Engineer: The target is a homing endonuclease LAGLIDADG domain-containing protein from the Parcubacteria group.

Target sequence: MGSRPNKLNLAYIAGFLDGDGSLMLQVKRRSDIKKGWRLMATICFYQDSHHDKPLYWIRKQLDIGYISKRNDNITELRINGFEQIGQILEELLPFLRFKKRQARKMIKCLNFLLVKGKNLGKQDCEKIIDYLQSVQNLNYRSHHKRTRKDLLKIFGLTP

Starting nanobody: QVQLVESGGGSVQAGGSLRLSCAASGKLILVLYLGWFRQAPGKEREGVAALDRVDGDTYYADSVKGRFTVSLDNAKNTVYLQMNSLKPEDTALYYCAAKLISDGITIDPSKYDYWGQGTQVTVSA

Structure prediction before any mutation:
């Protein structure tokens, strides 16, 4: 087990996430796998590429993530992985202000997915759709929201 | 993959207070609820209180509402049961337990997956 960031560093990272980050829970259609879809959870931190040094510090503190520079002068630190994100969000949760509700919903979804693993029945998939909608509805500026009808279709739950 | 260790039990006179502690460790991302249960001699194990580890929502048996409070210290991964206005009928072996998935009644002992060894609470008249 690697070293944990102290409470002061966690509070700083949570403040950064509240201001210049995002929590995303997304479903992707996948024709290359039998069930036809894949879930992805993402924590992303953003910064102007001319002032992106704090993202490298955050990655070092969390000991995870990939940093990339976009062609529009934005640097991203992206973190994926259900268990990893769940653990990070649980540590940040006491210090989050603006994204606390979204983080709670995401943690509960990740808990559900980790416990169920590959044993997902119809009712389980319906619960996942509820989580996806909850997280999407809590994004302040989201302009792309899938309808429940679309989500049911992706999960193969429409006759 | 989850370990639970209770402490804080003991003897107290009726009307008194005790605070039980339960330290949780292991793969806690799997745990949705932490709960307190009790078993008096000759009786079945019953739910006392539970807490949603993520939302902080709390649940209580009717017999303890207003007297007992469950709370969580996230930094220490420790759940507490503050027991006030204790009565002789509260005498029991108290257990901490962890529930992985939300199903059924939140304080139903048959739905909990991991259990501590228990701590004795004795309330004298």
């Amino acid at each position: 087990m690697g070293s944990r960031p102290n409470k002061l560093n966690l509070a700083y990272i949570a403040g950064f996430l509240d201001g210049d980050g995002s929590l995303m829970l997304q479903v992707k259609r996948r024709s290359d796998i039998k069930k036809g879809w894949r879930l992805m959870a993402t924590i992303c931190f953003y910064q102007d590429s001319h002032h992106d040094k704090p993202l490298y510090w955050i990655r070092k503190q969390l000991d995870i993530g990939y940093i990339s520079k976009r062609n529009d002068n934005i640097t991203e630190l992206r973190i994926n992985g259900f268990e990893q994100i769940g653990q990070i969000l649980e540590e940040l949760l006491p210090f989050l202000r603006f994204k606390k509700r979204q983080a709670r919903k995401m943690i509960k979804c990740l808990n559900f997915l980790l416990v169920k693993g590959k044993n997902l029945g119809k009712q389980d998939c319906e619960k996942i759709i509820d989580y996806l909608q909850s997280v999407q509805n809590l994004n302040y500026r989201s302009h792309h929201k899938r309808t429940r009808k679309d989500l049911l279709k992706i999960f193969g739950l429409t006759p | 993959q989850v370990q639970l260790v209770e402490s804080g039990g003991g003897s107290v006179q009726a009307g008194g207070s005790l605070r039980l502690s339960c330290a949780a460790s292991g793969k806690l991302i799997l745990v949705l609820y932490l709960g307190w249960f009790r078993q008096a001699p000759g009786k079945e194990r019953e739910g006392v209180a539970a807490l949603d580890r993520v939302d902080g929502d709390t649940y209580y048996a009717d017999s303890v509402k207003g007297r007992f409070t469950v709370s969580l210290d996230n930094a220490k991964n420790t759940v507490y049961l503050q027991m006030n206005s204790l009565k002789p009928e509260d005498t029991a072996l108290y257990y901490c337990a962890a529930k992985l998935i939300s199903d059924g009644i939140t304080i139903d002992p048959s739905k909990y997956d991991y259990w501590g060894q228990g701590t004795q609470v004795t309330v004298s008249a």

Analyst: Every structure here, and every gain, loss or lack of change, is computed rather than measured.

Engineer: Numbering each chain sequentially, what does D52S+D55N do to the nanobody?

Analyst: It ranks far worse than the starting design. Both CDR2 aspartates originally form salt bridges with the target's Lys108. With neutral serine and asparagine, no reliable binding pose emerges, which suggests that negative charge here helps anchor the nanobody.

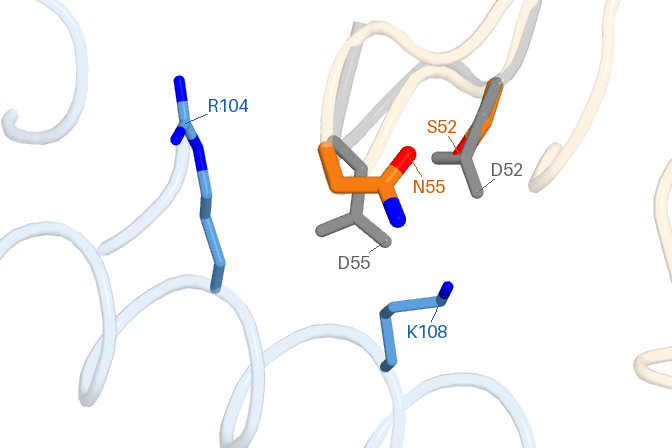
D52S+D55N laid onto the starting pose near target Arg104 and Lys108, with old side chains gray, new ones orange and target residues blue. These views use one predicted model apiece and draw its polar contacts as dashes; a bond that most other predictions lack is treated as absent in the text.

Engineer: What about I29L+L100K?

Analyst: Predicted binding is essentially unchanged, so the starting design remains the current lead. In CDR1, Leu29 still rests against target Gly86 and Leu114 but leaves Glu90. In CDR3, Lys100 only grazes target Val115, which also loses the binder's Leu30 and Ile101. New contacts elsewhere, with target Asn111 and Pro94, may compensate.

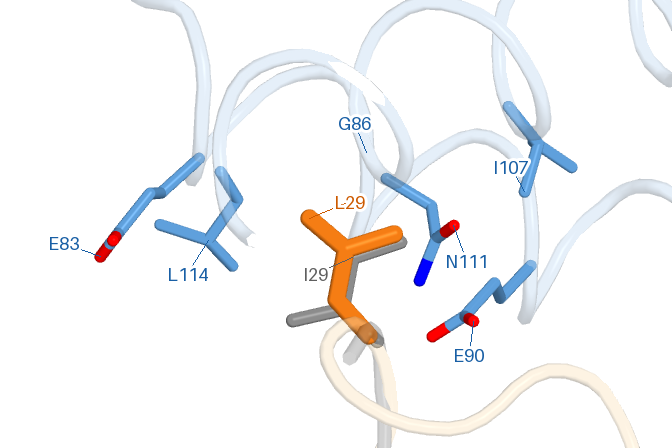
I29L beside target Gly86, Glu90, Asn111 and Leu114.

Engineer: How does L30F+L100F fare?

Analyst: It underperforms in silico. Like the leucines, both phenylalanines lie against target Val115, and binder position 30 keeps its contacts with target Asn111 and Leu114. The larger rings find no new partners, and the contacts don't explain the decline.

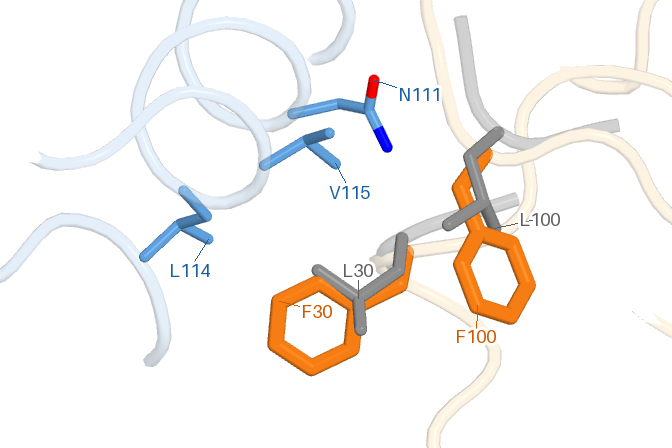
L30F+L100F with target Asn111, Leu114 and Val115.

Engineer: And D55N+I101V?

Analyst: This pair is predicted to diminish binding. The binder's Asn55 cannot form the salt bridge to target Lys108, and its shorter Val101 no longer holds on to target Val115. Either loss could be responsible.

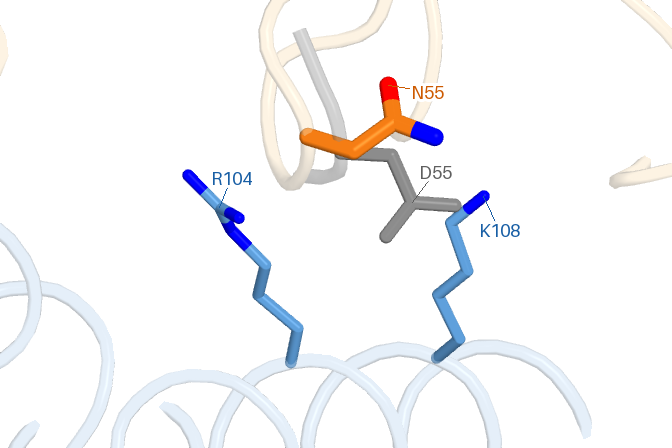
D55N near target Arg104 and Lys108.

Engineer: What happens with L30Y+V31I?

Analyst: It ranks better and becomes the current lead. In CDR1, Tyr30 gives up target Val115 but packs against and hydrogen bonds to target Glu83, while keeping Leu114 and the backbone hydrogen bond to Asn111. The binder's Ile31, like the valine before it, only brushes Asn111. Tyrosine's hydroxyl plausibly helps, since phenylalanine gains no such contact, but the two mutations aren't separated.

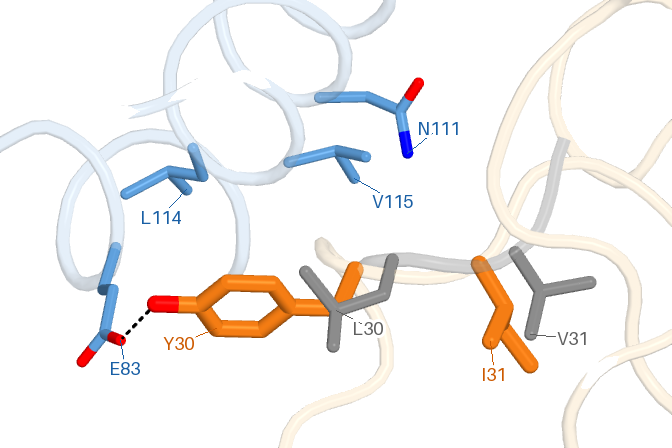
L30Y+V31I with target Glu83, Asn111, Leu114 and Val115.

Engineer: From that lead, what does Y30L+D52E do?

Analyst: The variant ranks worse. Restoring the binder's Leu30 trades target Glu83 back for Val115, and its Leu100 loses a backbone hydrogen bond to target Asn111. Glu52 in CDR2 preserves the salt bridge with target Lys108, so removing the tyrosine seems the likelier cause.

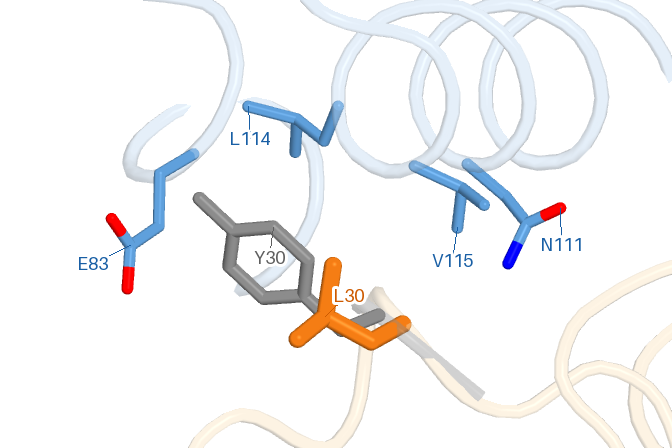
Y30L near target Glu83, Asn111, Leu114 and Val115.

Engineer: How about Y30V+L100I?

Analyst: It underperforms badly in silico, with no dependable pose. In the current lead, Tyr30 reaches target Glu83, Leu100 covers target Val115, and both make backbone hydrogen bonds to Asn111. Side chains that branch close to the backbone might disturb that arrangement, though there are no new contacts to judge from.

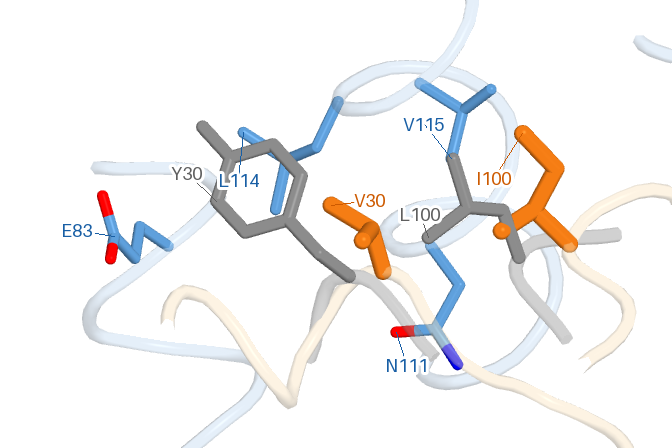
Y30V+L100I with target Glu83, Asn111, Leu114 and Val115.

Engineer: What is the prediction for D52N+D55I?

Analyst: Binding is expected to diminish sharply, and the nanobody cannot be placed with confidence. Neither asparagine nor isoleucine can replace an aspartate's salt bridge to target Lys108. As with D52S+D55N, the lost charge is the likely problem.

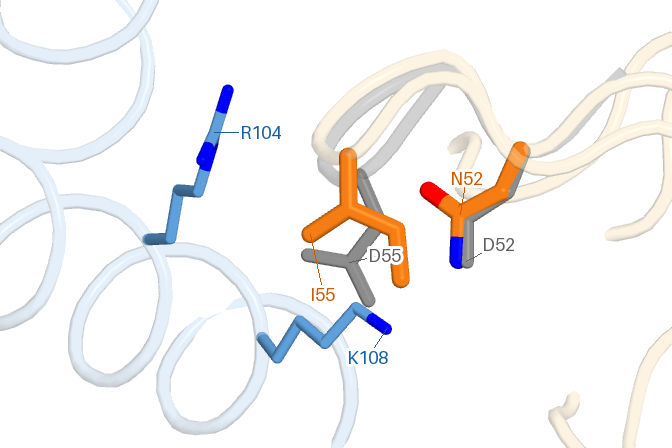
D52N+D55I laid onto the current lead's pose near target Arg104 and Lys108.

Engineer: And I29V+L100M?

Analyst: That ranks worse. The binder's Met100 keeps leucine's contacts, but the smaller Val29 stops packing against target Glu83 and Asn111, and neighbouring Tyr30 loses Glu83 too. The binder's Ser102 gains hydrogen bonds to target Asn111 and Lys127, apparently too little to offset a looser CDR1.

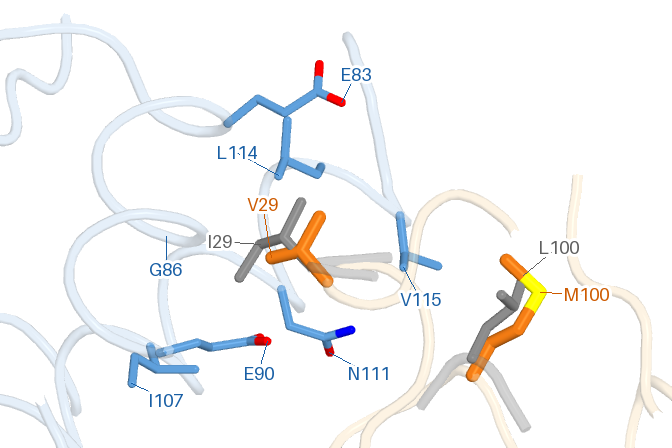
I29V+L100M among target Glu83, Gly86, Asn111, Leu114 and Val115.

Engineer: What does D52E+K99L give?

Analyst: It is predicted to boost binding, and both mutations join the current lead. The binder's Glu52 keeps the salt bridge to target Lys108, while its position 99 has no stable target contact as lysine or leucine. In CDR3, Ile101 now meets target Phe112 and Asp103 pairs with target Lys127, although Val54 in CDR2 loses its backbone hydrogen bond to target Arg104. The benefit may come indirectly from CDR3 settling differently, and neither mutation can take sole credit.

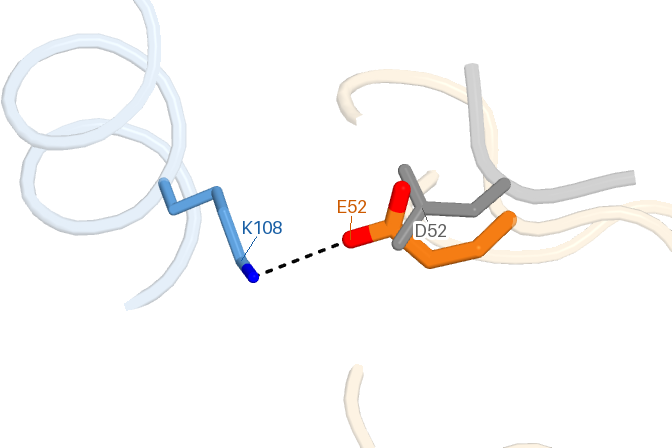
D52E beside target Lys108.

Engineer: How does L32Y+I101N compare with that?

Analyst: It ranks far worse. The binder's Tyr32 presses against target Lys108, which leucine only skims, but its Asn101 loses hold of target Phe112 and Val115. A small polar amide probably suits that hydrophobic patch poorly, though the tyrosine may also contribute.

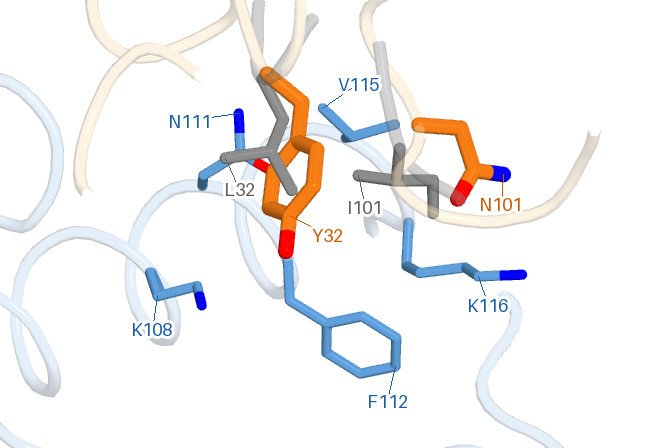
L32Y+I101N with target Lys108, Asn111, Phe112 and Val115.

Engineer: What about Y30T+D103S?

Analyst: Predicted binding diminishes greatly. The binder's Thr30 touches target Val115 in place of Glu83 and Leu114, and its Ser103 drops the salt bridge to target Lys127. The binder's Lys27 also loses its salt bridge to Glu83, and Ile29 its packing against target Asn111. Losing charge pairs in two loops may explain the size of the fall.

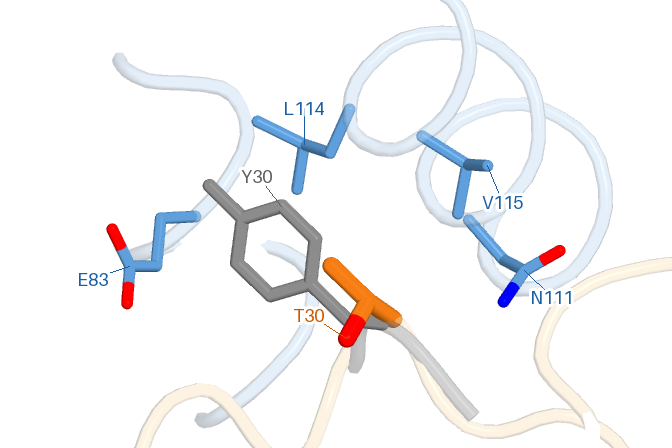
Y30T near target Glu83, Asn111, Leu114 and Val115.

Engineer: And I29L+L32H?

Analyst: It underperforms by a wide margin in silico. The binder's Leu29 shifts its packing from target Ile107, Leu110 and Asn111 toward Glu83 and Glu90, while His32 stays as peripheral as the leucine it replaces. The binder's Tyr30 loses Glu83, and its Glu52 loses target Lys108. Since I29L also appears in a neutral variant, the damage may depend on histidine or on the changed background.

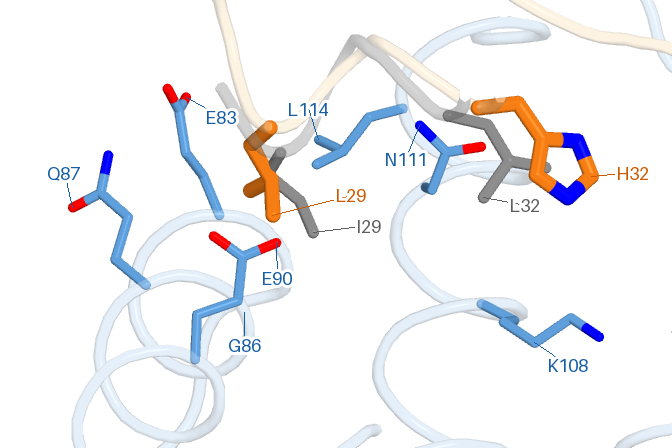
I29L+L32H among target Glu83, Gly86, Glu90, Lys108, Asn111 and Leu114.

Engineer: What happens with L100K+I101W?

Analyst: It outperforms the current lead in silico and replaces it. The binder's Trp101 keeps target Phe112 and Val115 and adds Lys116 and Lys127. Its Lys100 retains leucine's contact with Val115 and the backbone hydrogen bond to target Asn111, though its Tyr30 loses the equivalent bond. The broad indole, which can lie along lysine's hydrocarbon chain, is a plausible source of the gain, but it isn't tested alone.

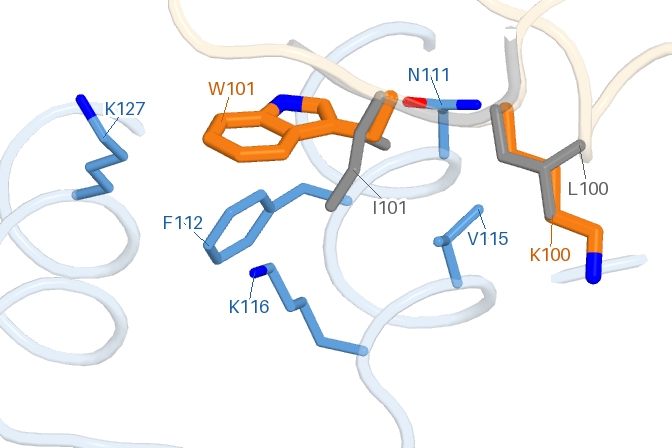
L100K+I101W with target Asn111, Phe112, Val115, Lys116 and Lys127.

Engineer: How does I29F+E52T fare?

Analyst: It ranks far worse and yields no trustworthy pose, so the current lead stands. There, Ile29 nestles among target Gly86, Ile107, Leu110, Asn111 and Leu114, where phenylalanine may be too bulky. Threonine also removes the charge that pairs binder position 52 with target Lys108. Either could be to blame.

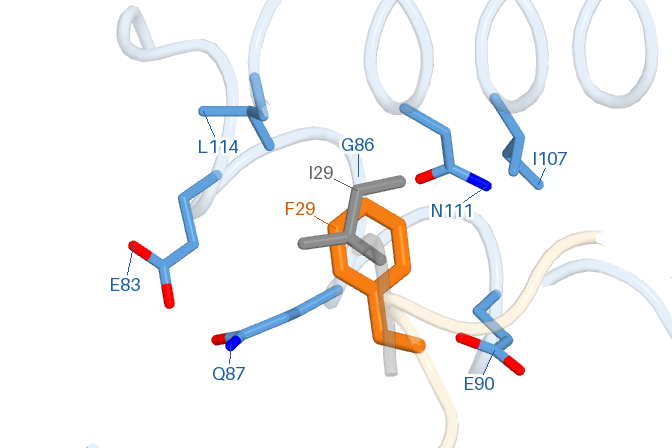
I29F among target Gly86, Ile107, Asn111 and Leu114.

Engineer: Which design is best overall?

Analyst: The one carrying L30Y+V31I+D52E+K99L+L100K+I101W, which ranks far better than the start and has a confidently predicted interface.

Its sequence: QVQLVESGGGSVQAGGSLRLSCAASGKLIYILYLGWFRQAPGKEREGVAALERVDGDTYYADSVKGRFTVSLDNAKNTVYLQMNSLKPEDTALYYCAALKWSDGITIDPSKYDYWGQGTQVTVSA

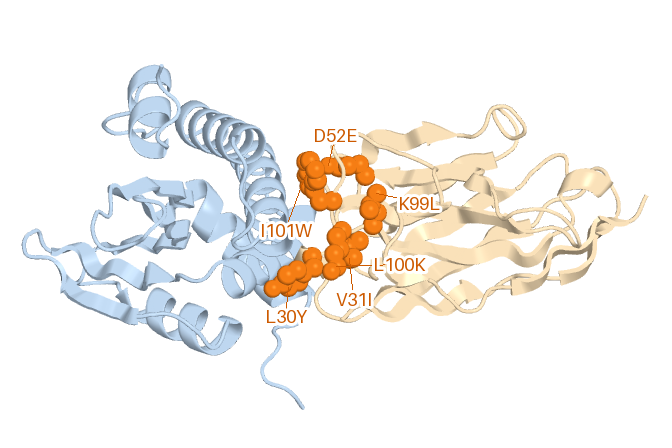
The final complex, with the target pale blue, the binder pale orange and side chains that differ from the start as orange spheres.

Engineer: So what does this target want from a binder?

Analyst: The predictions favor hydrophobic packing against its helices, surrounded by complementary charges. In CDR1, that means isoleucine at 29, fitted against target Gly86 and Leu114 with a backbone hydrogen bond to Asn111, and tyrosine at 30 reaching target Glu83. In CDR2, they favor acids at both 52 and 55 for target Lys108, with the binder's Val54 packed alongside. In CDR3, they favor a large hydrophobic side chain such as tryptophan at 101 over target Phe112 and Val115, with leucine or lysine at 100. The binder's Lys27, Arg53 and Asp103 add salt bridges to target Glu83, Glu90 and Lys127, respectively.

Variants rank worse when they neutralize the CDR2 acids or the binder's Asp103, replace its Tyr30, shrink or enlarge its Ile29, or make its position 101 smaller or polar. Because the mutations come in pairs, each single-position preference remains an inference.